The starting design is a 125-residue nanobody, modelled against a mostly helical patch of its target, ABC-three component system middle component 7 from Gammaproteobacteria.

Target sequence: MPNKTIPLEESSLYKACQLLEVLESPIDLVELYQKNKKIFSDMSSYIDALDMLYILGKIDVKEGVVHFA

Starting nanobody: EVQLVESGGGLVEAGGSLRLSCVASGLTGSITSMAWFRQVPGQEREFVSHIRWRIGFAYYADSVKGRFTISRDNAKNAMYLQMNELKPDDTAVYYCAAITRYPDSLEYPSDYEFWGQGTQVTVSS

Predicted starting complex, target first:
């Protein structure tokens, strides 16, 4: 009985796109999380989103600092 | 598949340091996280630390926080565990683990798909 769906605005990819729209570069990884807690309820989902942006070639992370790629 | 080989274990006196290495080979491009676990005979594998592979974000079990540091070198496909202020309670076989998926948790052995053969760390008093 698979009637559960994840609303678009709750998906990891959608949240990654929201993060990209507000990203200031360069910014500390932890500071970026703290400023965007309305998008992300926990660190794990935030890191998943960053990883997706990294895979897509949108960001790089060096010594805990997020950069536009 | 991904193959993992640990090294760097040995015998050390309490208060000493050791550095463990884990080298990944095979289809390593899809690794999302790697971890260290440890096991005392007769007990289940205990979480030590994990690192989010591409981002470099690390997390530690409370028992090792402040004493152990996990790191990685993506170019060498290698993960490291610097173990300082070692205690007899840290004596165990240390295992490297890796995963290519995004699970809800990264602190349980069942979260990881690939495992090394382990390296023995013995801390004498």
């Amino acid at each position: 009985m698979p009637n559960k769906t994840i609303p678009l605005e709750e998906s990891s990819l959608y949240k990654a796109c929201q993060l990209l729209e507000v990203l200031e570069s360069p910014i500390d990884l932890v500071e970026l999380y703290q400023k965007n807690k309305k998008i992300f309820s926990d660190m794990s989902s935030y890191i998943d989103a960053l990883d997706m942006l990294y895979i897509l070639g949108k960001i790089d992370v060096k010594e805990g600092v997020v950069h536009f790629a | 598949e991904v193959q993992l080989v640990e090294s760097g274990g040995g015998l050390v006196e309490a208060g000493g340091s050791l550095r463990l290495s884990c080298v990944a080979s095979g289809l390593t491009g899809s690794i999302t996280s790697m971890a260290w676990f440890r096991q005392v005979p007769g007990q289940e594998r205990e979480f030590v630390s994990h690192i989010r592979w591409r981002i470099g974000f690390a997390y530690y079990a409370d028992s090792v926080k402040g004493r152990f540091t996990i790191s990685r070198d993506n170019a060498k496909n290698a993960m490291y565990l610097q173990m300082n202020e070692l205690k007899p309670d840290d004596t165990a076989v240390y295992y490297c683990a890796a995963i290519t998926r995004y699970p809800d948790s990264l602190e349980y052995p069942s979260d990881y798909e690939f495992w090394g053969q382990g390296t023995q760390v013995t801390v004498s008093s």

Most of the contact comes from CDR2. Binder R52 forms a salt bridge with target D48 and rests on target I47, while binder R54 pairs with target D51 and lies against target Y54 and I55. The binder's own I55 sits among target I47, L50, D51 and V61, and its F57 covers target L29, M43 and I47. From CDR3, binder Y102 leans on target D48 and D51 and hydrogen-bonds to the latter. Every structure and outcome here is computed rather than measured, with each change judged by how a model scores the predicted interface. Substitutions always refer to the binder, and each variant is built from and compared with the incumbent, the best design so far.

The first variant, G29S/P103G, is superior to the start by the score. In CDR1, position 29 has no steady contact before or after. In CDR3, P103 has none either, but the glycine replacing it makes a backbone hydrogen bond to target D48, and the backbone of binder D104 gains one to target S44. Glycine offers flexibility and an amide hydrogen that proline lacks, which may let the loop settle against the helix. Both substitutions are carried forward.

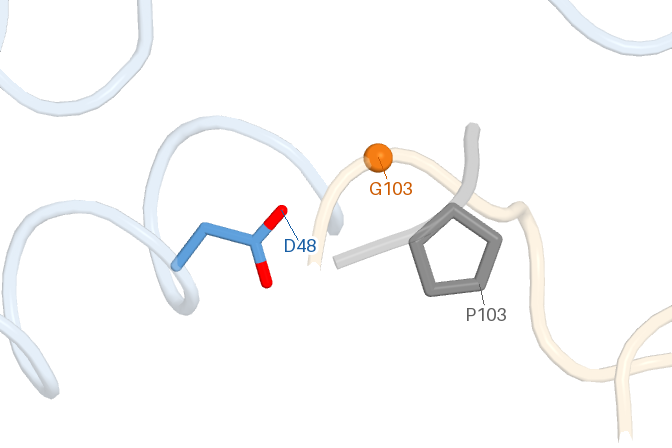
P103G beside target D48, with the old binder laid onto the new pose, the old side chain in gray, the new in orange and target residues in blue. Throughout, dashed lines are the polar contacts of just the one model drawn; some don't hold up in repeat predictions, and the text doesn't count them.

I55V/D104L/S105K is predicted to diminish binding sharply, and the model cannot place it reliably. In the incumbent, binder I55 touches target L50, D51, Y54 and V61, and the shorter valine may fill that space less well. The other substitutions alter size and charge beside target S44, so the cause cannot be assigned.

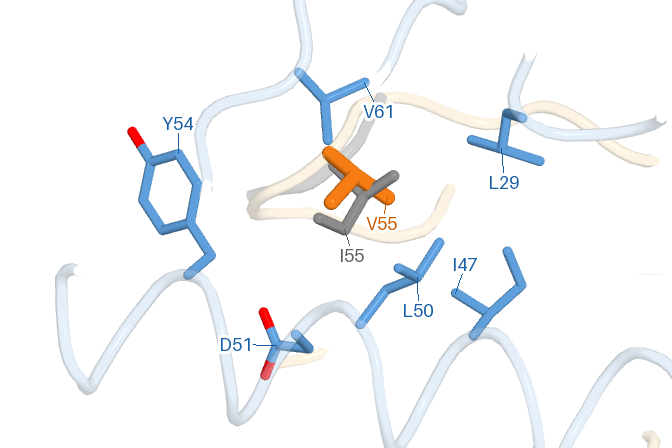
I55V laid onto the earlier pose, among target L29, I47, L50, D51, Y54 and V61.

With R52D/R54H/Y102F, the nanobody is far less likely to bind, by the model. No dependable pose emerges, but the old contacts suggest why. Aspartate puts a negative charge where arginine paired with target D48, histidine is a short and mostly neutral partner for target D51, and phenylalanine lacks tyrosine's hydrogen-bonding hydroxyl.

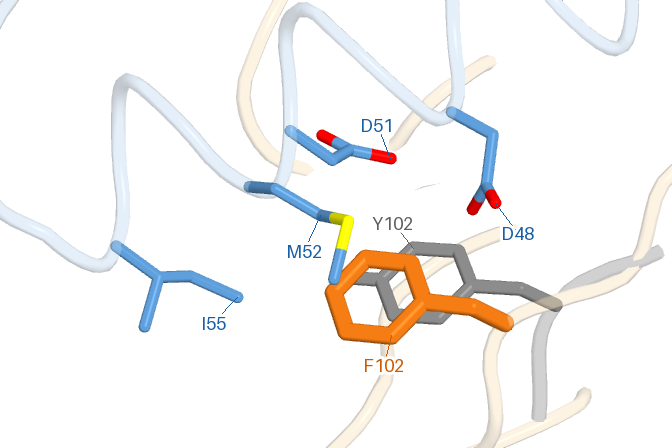
Y102F with target D48, D51, M52 and I55.

Y102N/D104S is expected to hurt greatly, leaving the binder's position uncertain. Asparagine can hydrogen-bond, but it probably cannot span target D48, D51 and M52 as the tyrosine does. Binder D104 bonds to target S44 through its backbone, which serine retains, so position 102 is the likelier cause.

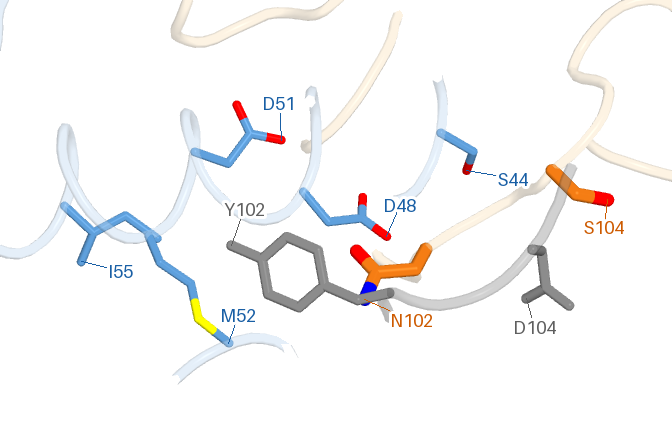
Y102N and D104S with target S44, D48, D51, M52 and I55.

F57W/Y102F/G103K is far inferior by the score and yields no trustworthy arrangement. Tryptophan may crowd the patch of target L29, M43 and I47 that binder F57 covers. Meanwhile CDR3 gives up both its hydroxyl beside target D51 and the glycine whose backbone reaches target D48.

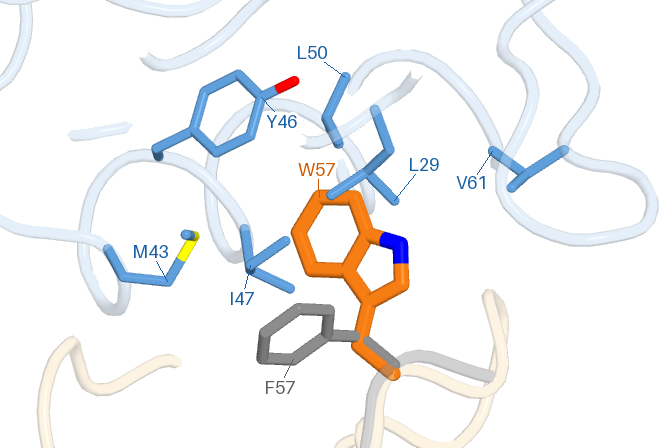
F57W laid onto the earlier pose, near target L29, M43, Y46, I47, L50 and V61.

R52K/I55Y is predicted to be very harmful, and its contacts cannot be read with confidence. Lysine keeps the positive charge but lacks the forked guanidinium group with which arginine can engage target D48. Tyrosine may be too bulky for the isoleucine's place by target L50 and V61. Either change could account for the loss.

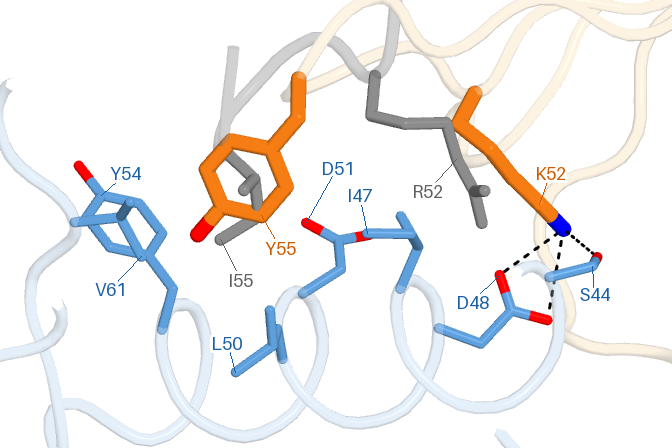
R52K and I55Y with target S44, I47, D48, L50, D51, Y54 and V61.

R52H/Y102M is inferior by the score. Binder H52 still touches target I47 and now hydrogen-bonds to target D51, but the salt bridge to target D48 is gone. Binder M102 keeps contact with target D48 while losing the tyrosine's hold on target D51 and M52. The new hydrogen bond apparently does not repay these losses.

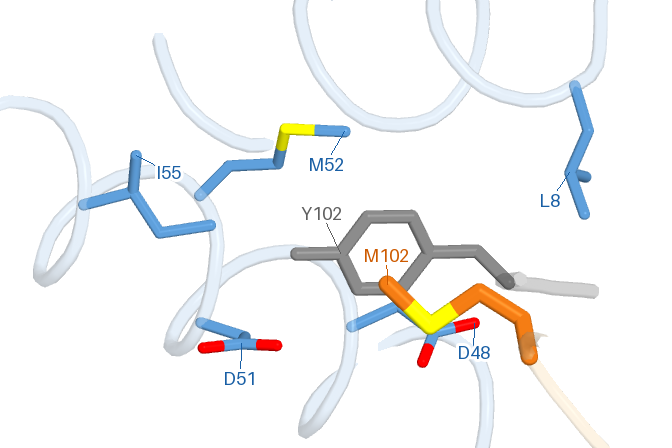
Y102M with target L8, D48, D51, M52 and I55.

The model makes R52P/Y102F/D104V much less likely to bind and finds no convincing placement for it. Proline cannot replace the salt bridge to target D48 and may distort CDR2. Phenylalanine cannot supply the side-chain hydrogen bond to target D51, and the branched valine could restrict the backbone near target S44.

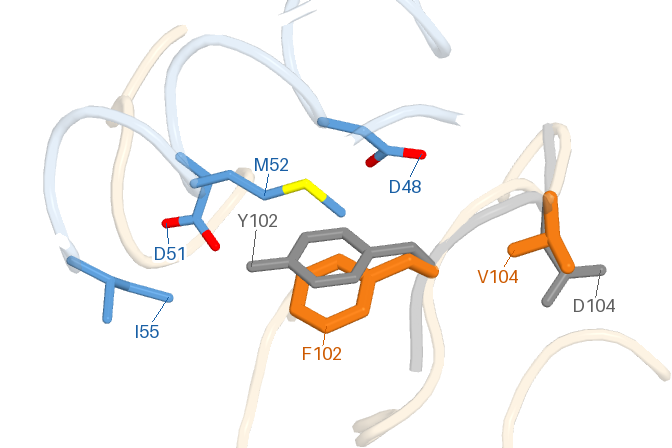
Y102F and D104V laid onto the earlier pose, with target D48, D51, M52 and I55.

R54K/I55L is predicted to diminish binding greatly, with no reliable pose to inspect. Lysine may not reproduce the way arginine both pairs with target D51 and lies along target Y54 and I55. Leucine branches at a different point from isoleucine and may fit less well near target L50. Preserving charge and hydrophobicity is evidently not enough for this pair.

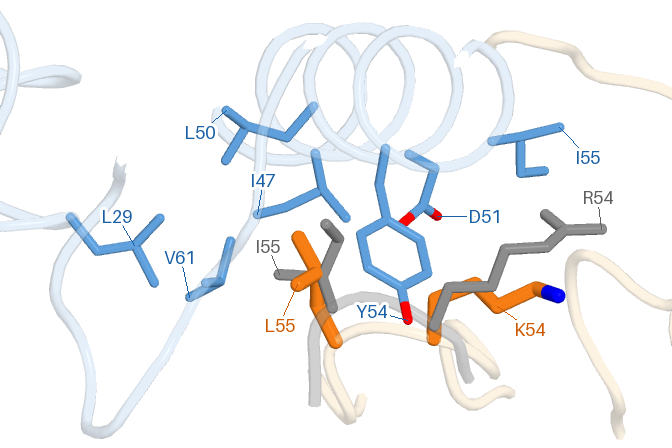
R54K and I55L with target L29, I47, L50, D51, Y54, I55 and V61.

T32V/L106F is predicted to boost binding. Binder T32 only grazes target D51, and valine makes no steady contact. Binder F106 brushes target S44 and D48, where leucine had no lasting contact. Elsewhere, binder Y59 comes to rest on target M43, while the backbone hydrogen bonds of binder G103 and D104 disappear. This mixed exchange does not clearly explain the gain. The variant becomes the incumbent.

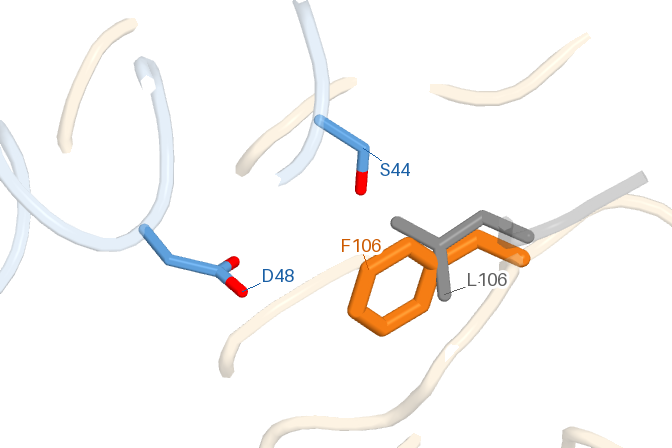
L106F with target S44 and D48.

S33A/A58K/D104Q is expected to help. Positions 33 and 58 have no steady target contact in either form. Binder Q104 makes a backbone hydrogen bond to target S44, which the aspartate only skimmed, and binder G103 regains its bond to target D48. In exchange, binder F57 leaves target L29 and binder Y59 leaves target M43. Removing an acid and adding a lysine may suit this acidic site, although no substitution is tested alone. All three are carried forward.

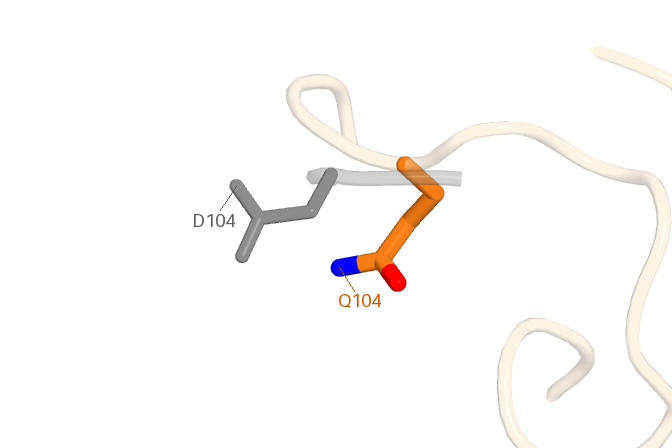
D104Q, with no target residue close enough to be drawn.

I55F/S105M/F106Y is less likely to bind than the new incumbent, by the model. Binder Y106 gains a hydrogen bond and packing with target D48, binder R54 adds packing against target D51, and M105, like the serine, scarcely meets target S44. However, binder F55 trades target I47 and D51 for target Y54 while keeping L50 and V61. A poorer fit of this ring may outweigh the added contacts.

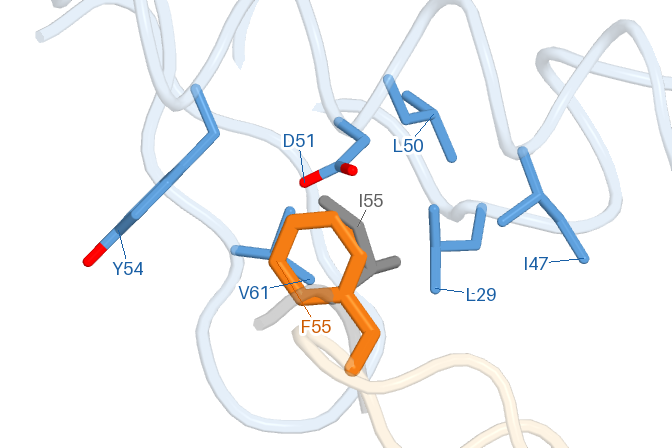
I55F among target L29, I47, L50, D51, Y54 and V61.

By the score, Y102M/S105G/F106L is far inferior. Binder M102 covers target D48, D51 and M52 as tyrosine did, but without the hydrogen bond. Position 105 remains marginal, and L106 loses the light touch on target S44 and D48. Binder R52 gains hydrogen bonds to target S44 and binder I55 reaches target Y54, yet these do not compensate. The missing hydroxyl and aromatic rings may matter, though the contacts hardly explain so large a drop.

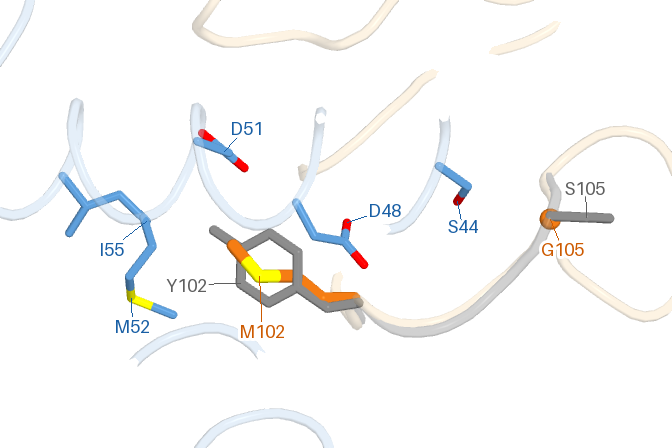
Y102M and S105G with target S44, D48, D51, M52 and I55.

R52G/F106V is expected to hurt severely, and the model settles on no clear pose. Glycine removes the entire side chain that rests on target I47 and pairs with target D48. That seems a greater sacrifice than shrinking binder F106, whose contacts are slight.

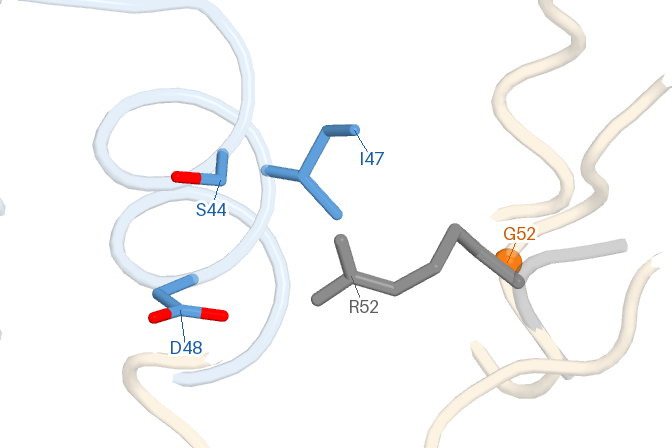
R52G with target S44, I47 and D48.

R52H/E113A is predicted to be harmful. Binder H52 lies against target I47 and D51 but forms no salt bridge with target D48, while binder F106 gains packing on target S44. Position 113 has no steady contact before or after, so the lost bridge is the most plausible cause, though an indirect effect of E113A remains possible.

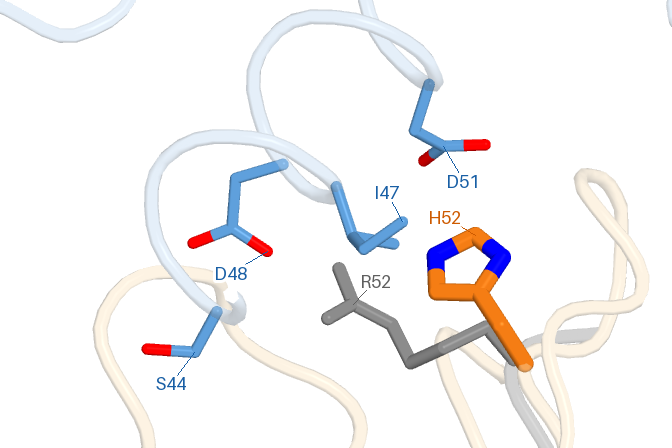
R52H with target S44, I47, D48 and D51.

For R52M/Y102F, predicted binding diminishes steeply and the pose becomes unreliable. Both new side chains keep much of the original bulk, but neither offers a charge or a hydrogen-bond donor to target D48 or D51. Covering carboxylates without giving them polar partners is generally costly, and that may be the problem here.

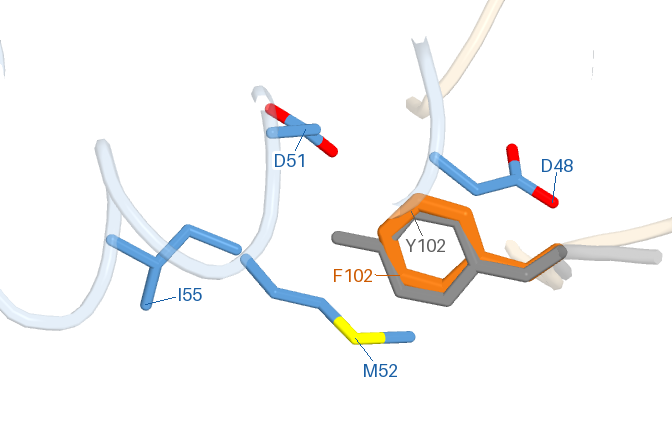
Y102F laid onto the earlier pose, with target D48, D51, M52 and I55.

R54Y/S105Y/F106I is far less likely to bind, according to the model, which cannot position it with confidence. Tyrosine at binder position 54 cannot form the salt bridge to target D51. The other two substitutions reshape the edge of CDR3 near target S44 and may add to the loss.

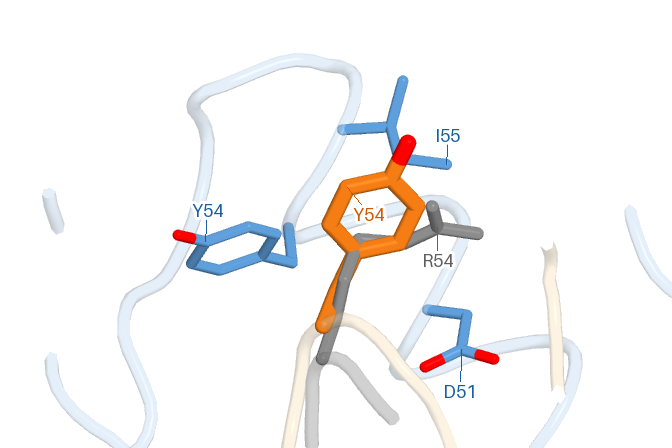
R54Y with target D51, Y54 and I55.

I55V/F57R is predicted to do great harm, and no credible complex results. Valine trims the side chain lodged among target I47, L50, D51 and V61, while arginine brings a charge to the nonpolar surface of target M43 and I47. Together they probably undermine the hydrophobic part of the interface.

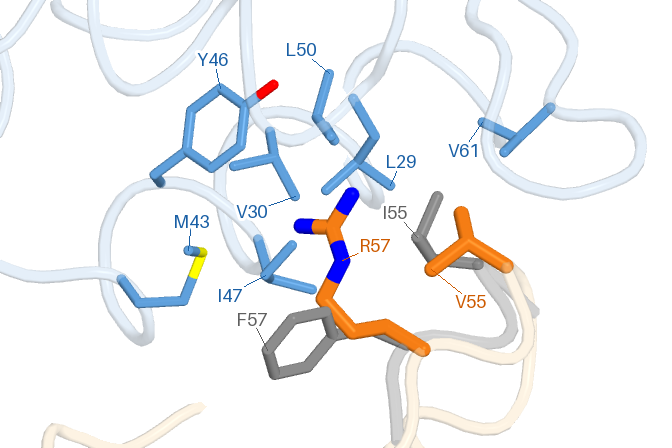
I55V and F57R laid onto the earlier pose, near target L29, V30, M43, Y46, I47, L50 and V61.

F57Y/I99R/D111A is predicted to be harmless, scoring about level with the incumbent. Binder Y57 covers target M43 and I47 just as phenylalanine does, and positions 99 and 111 make no steady contact either way. Binder Q104 swaps its backbone hydrogen bond to target S44 for a hydrogen bond to target D42. The preserved ring probably explains the tolerance, but with no clear gain the substitutions are not kept.

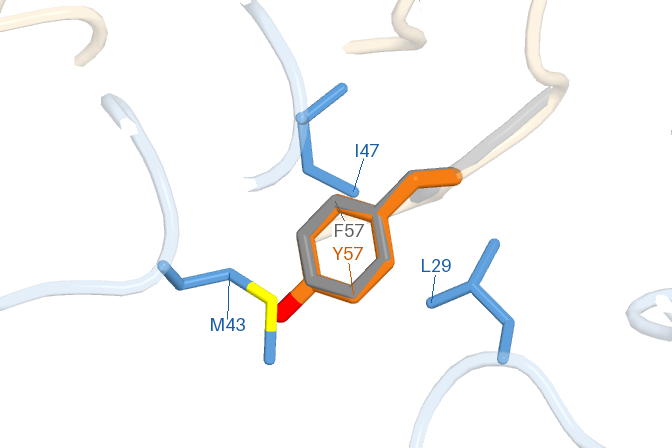
F57Y with target L29, M43 and I47.

The best design overall is therefore G29S/T32V/S33A/A58K/P103G/D104Q/L106F. It is far superior to the start by the score, and its interface is predicted with confidence.

Final nanobody: EVQLVESGGGLVEAGGSLRLSCVASGLTSSIVAMAWFRQVPGQEREFVSHIRWRIGFKYYADSVKGRFTISRDNAKNAMYLQMNELKPDDTAVYYCAAITRYGQSFEYPSDYEFWGQGTQVTVSS

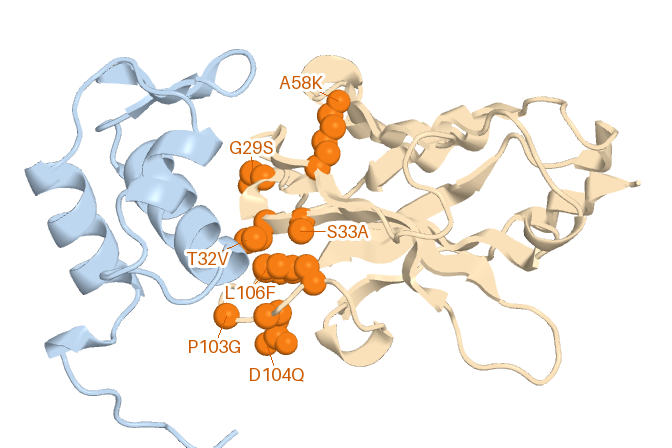
The whole final complex, with the target in pale blue, the binder in pale orange and the side chains that differ from the start as orange spheres.

Against this target, the predictions favor a binder that gives polar partners to target D48 and D51 while covering the hydrophobic surface beside them. Binder R52 and R54 supply the salt bridges, and binder Y102 adds a broad ring and a hydrogen bond. On the hydrophobic side, the model prefers isoleucine at binder position 55, against target I47, L50 and V61, and accepts phenylalanine or tyrosine at 57, over target M43 and I47. Every variant that alters binder position 52, 54, 55 or 102 scores lower, although each carries more than one substitution.

The predicted gains come from around this core. They accompany glycine at binder position 103 and glutamine at 104, whose backbones bond to target D48 and S44, and phenylalanine at 106, each introduced alongside substitutions with no steady target contact. The predictions argue against replacing either arginine, even with lysine, removing the hydroxyl of binder Y102, changing the size or branching of binder I55, or placing a charge or a much larger ring at binder position 57.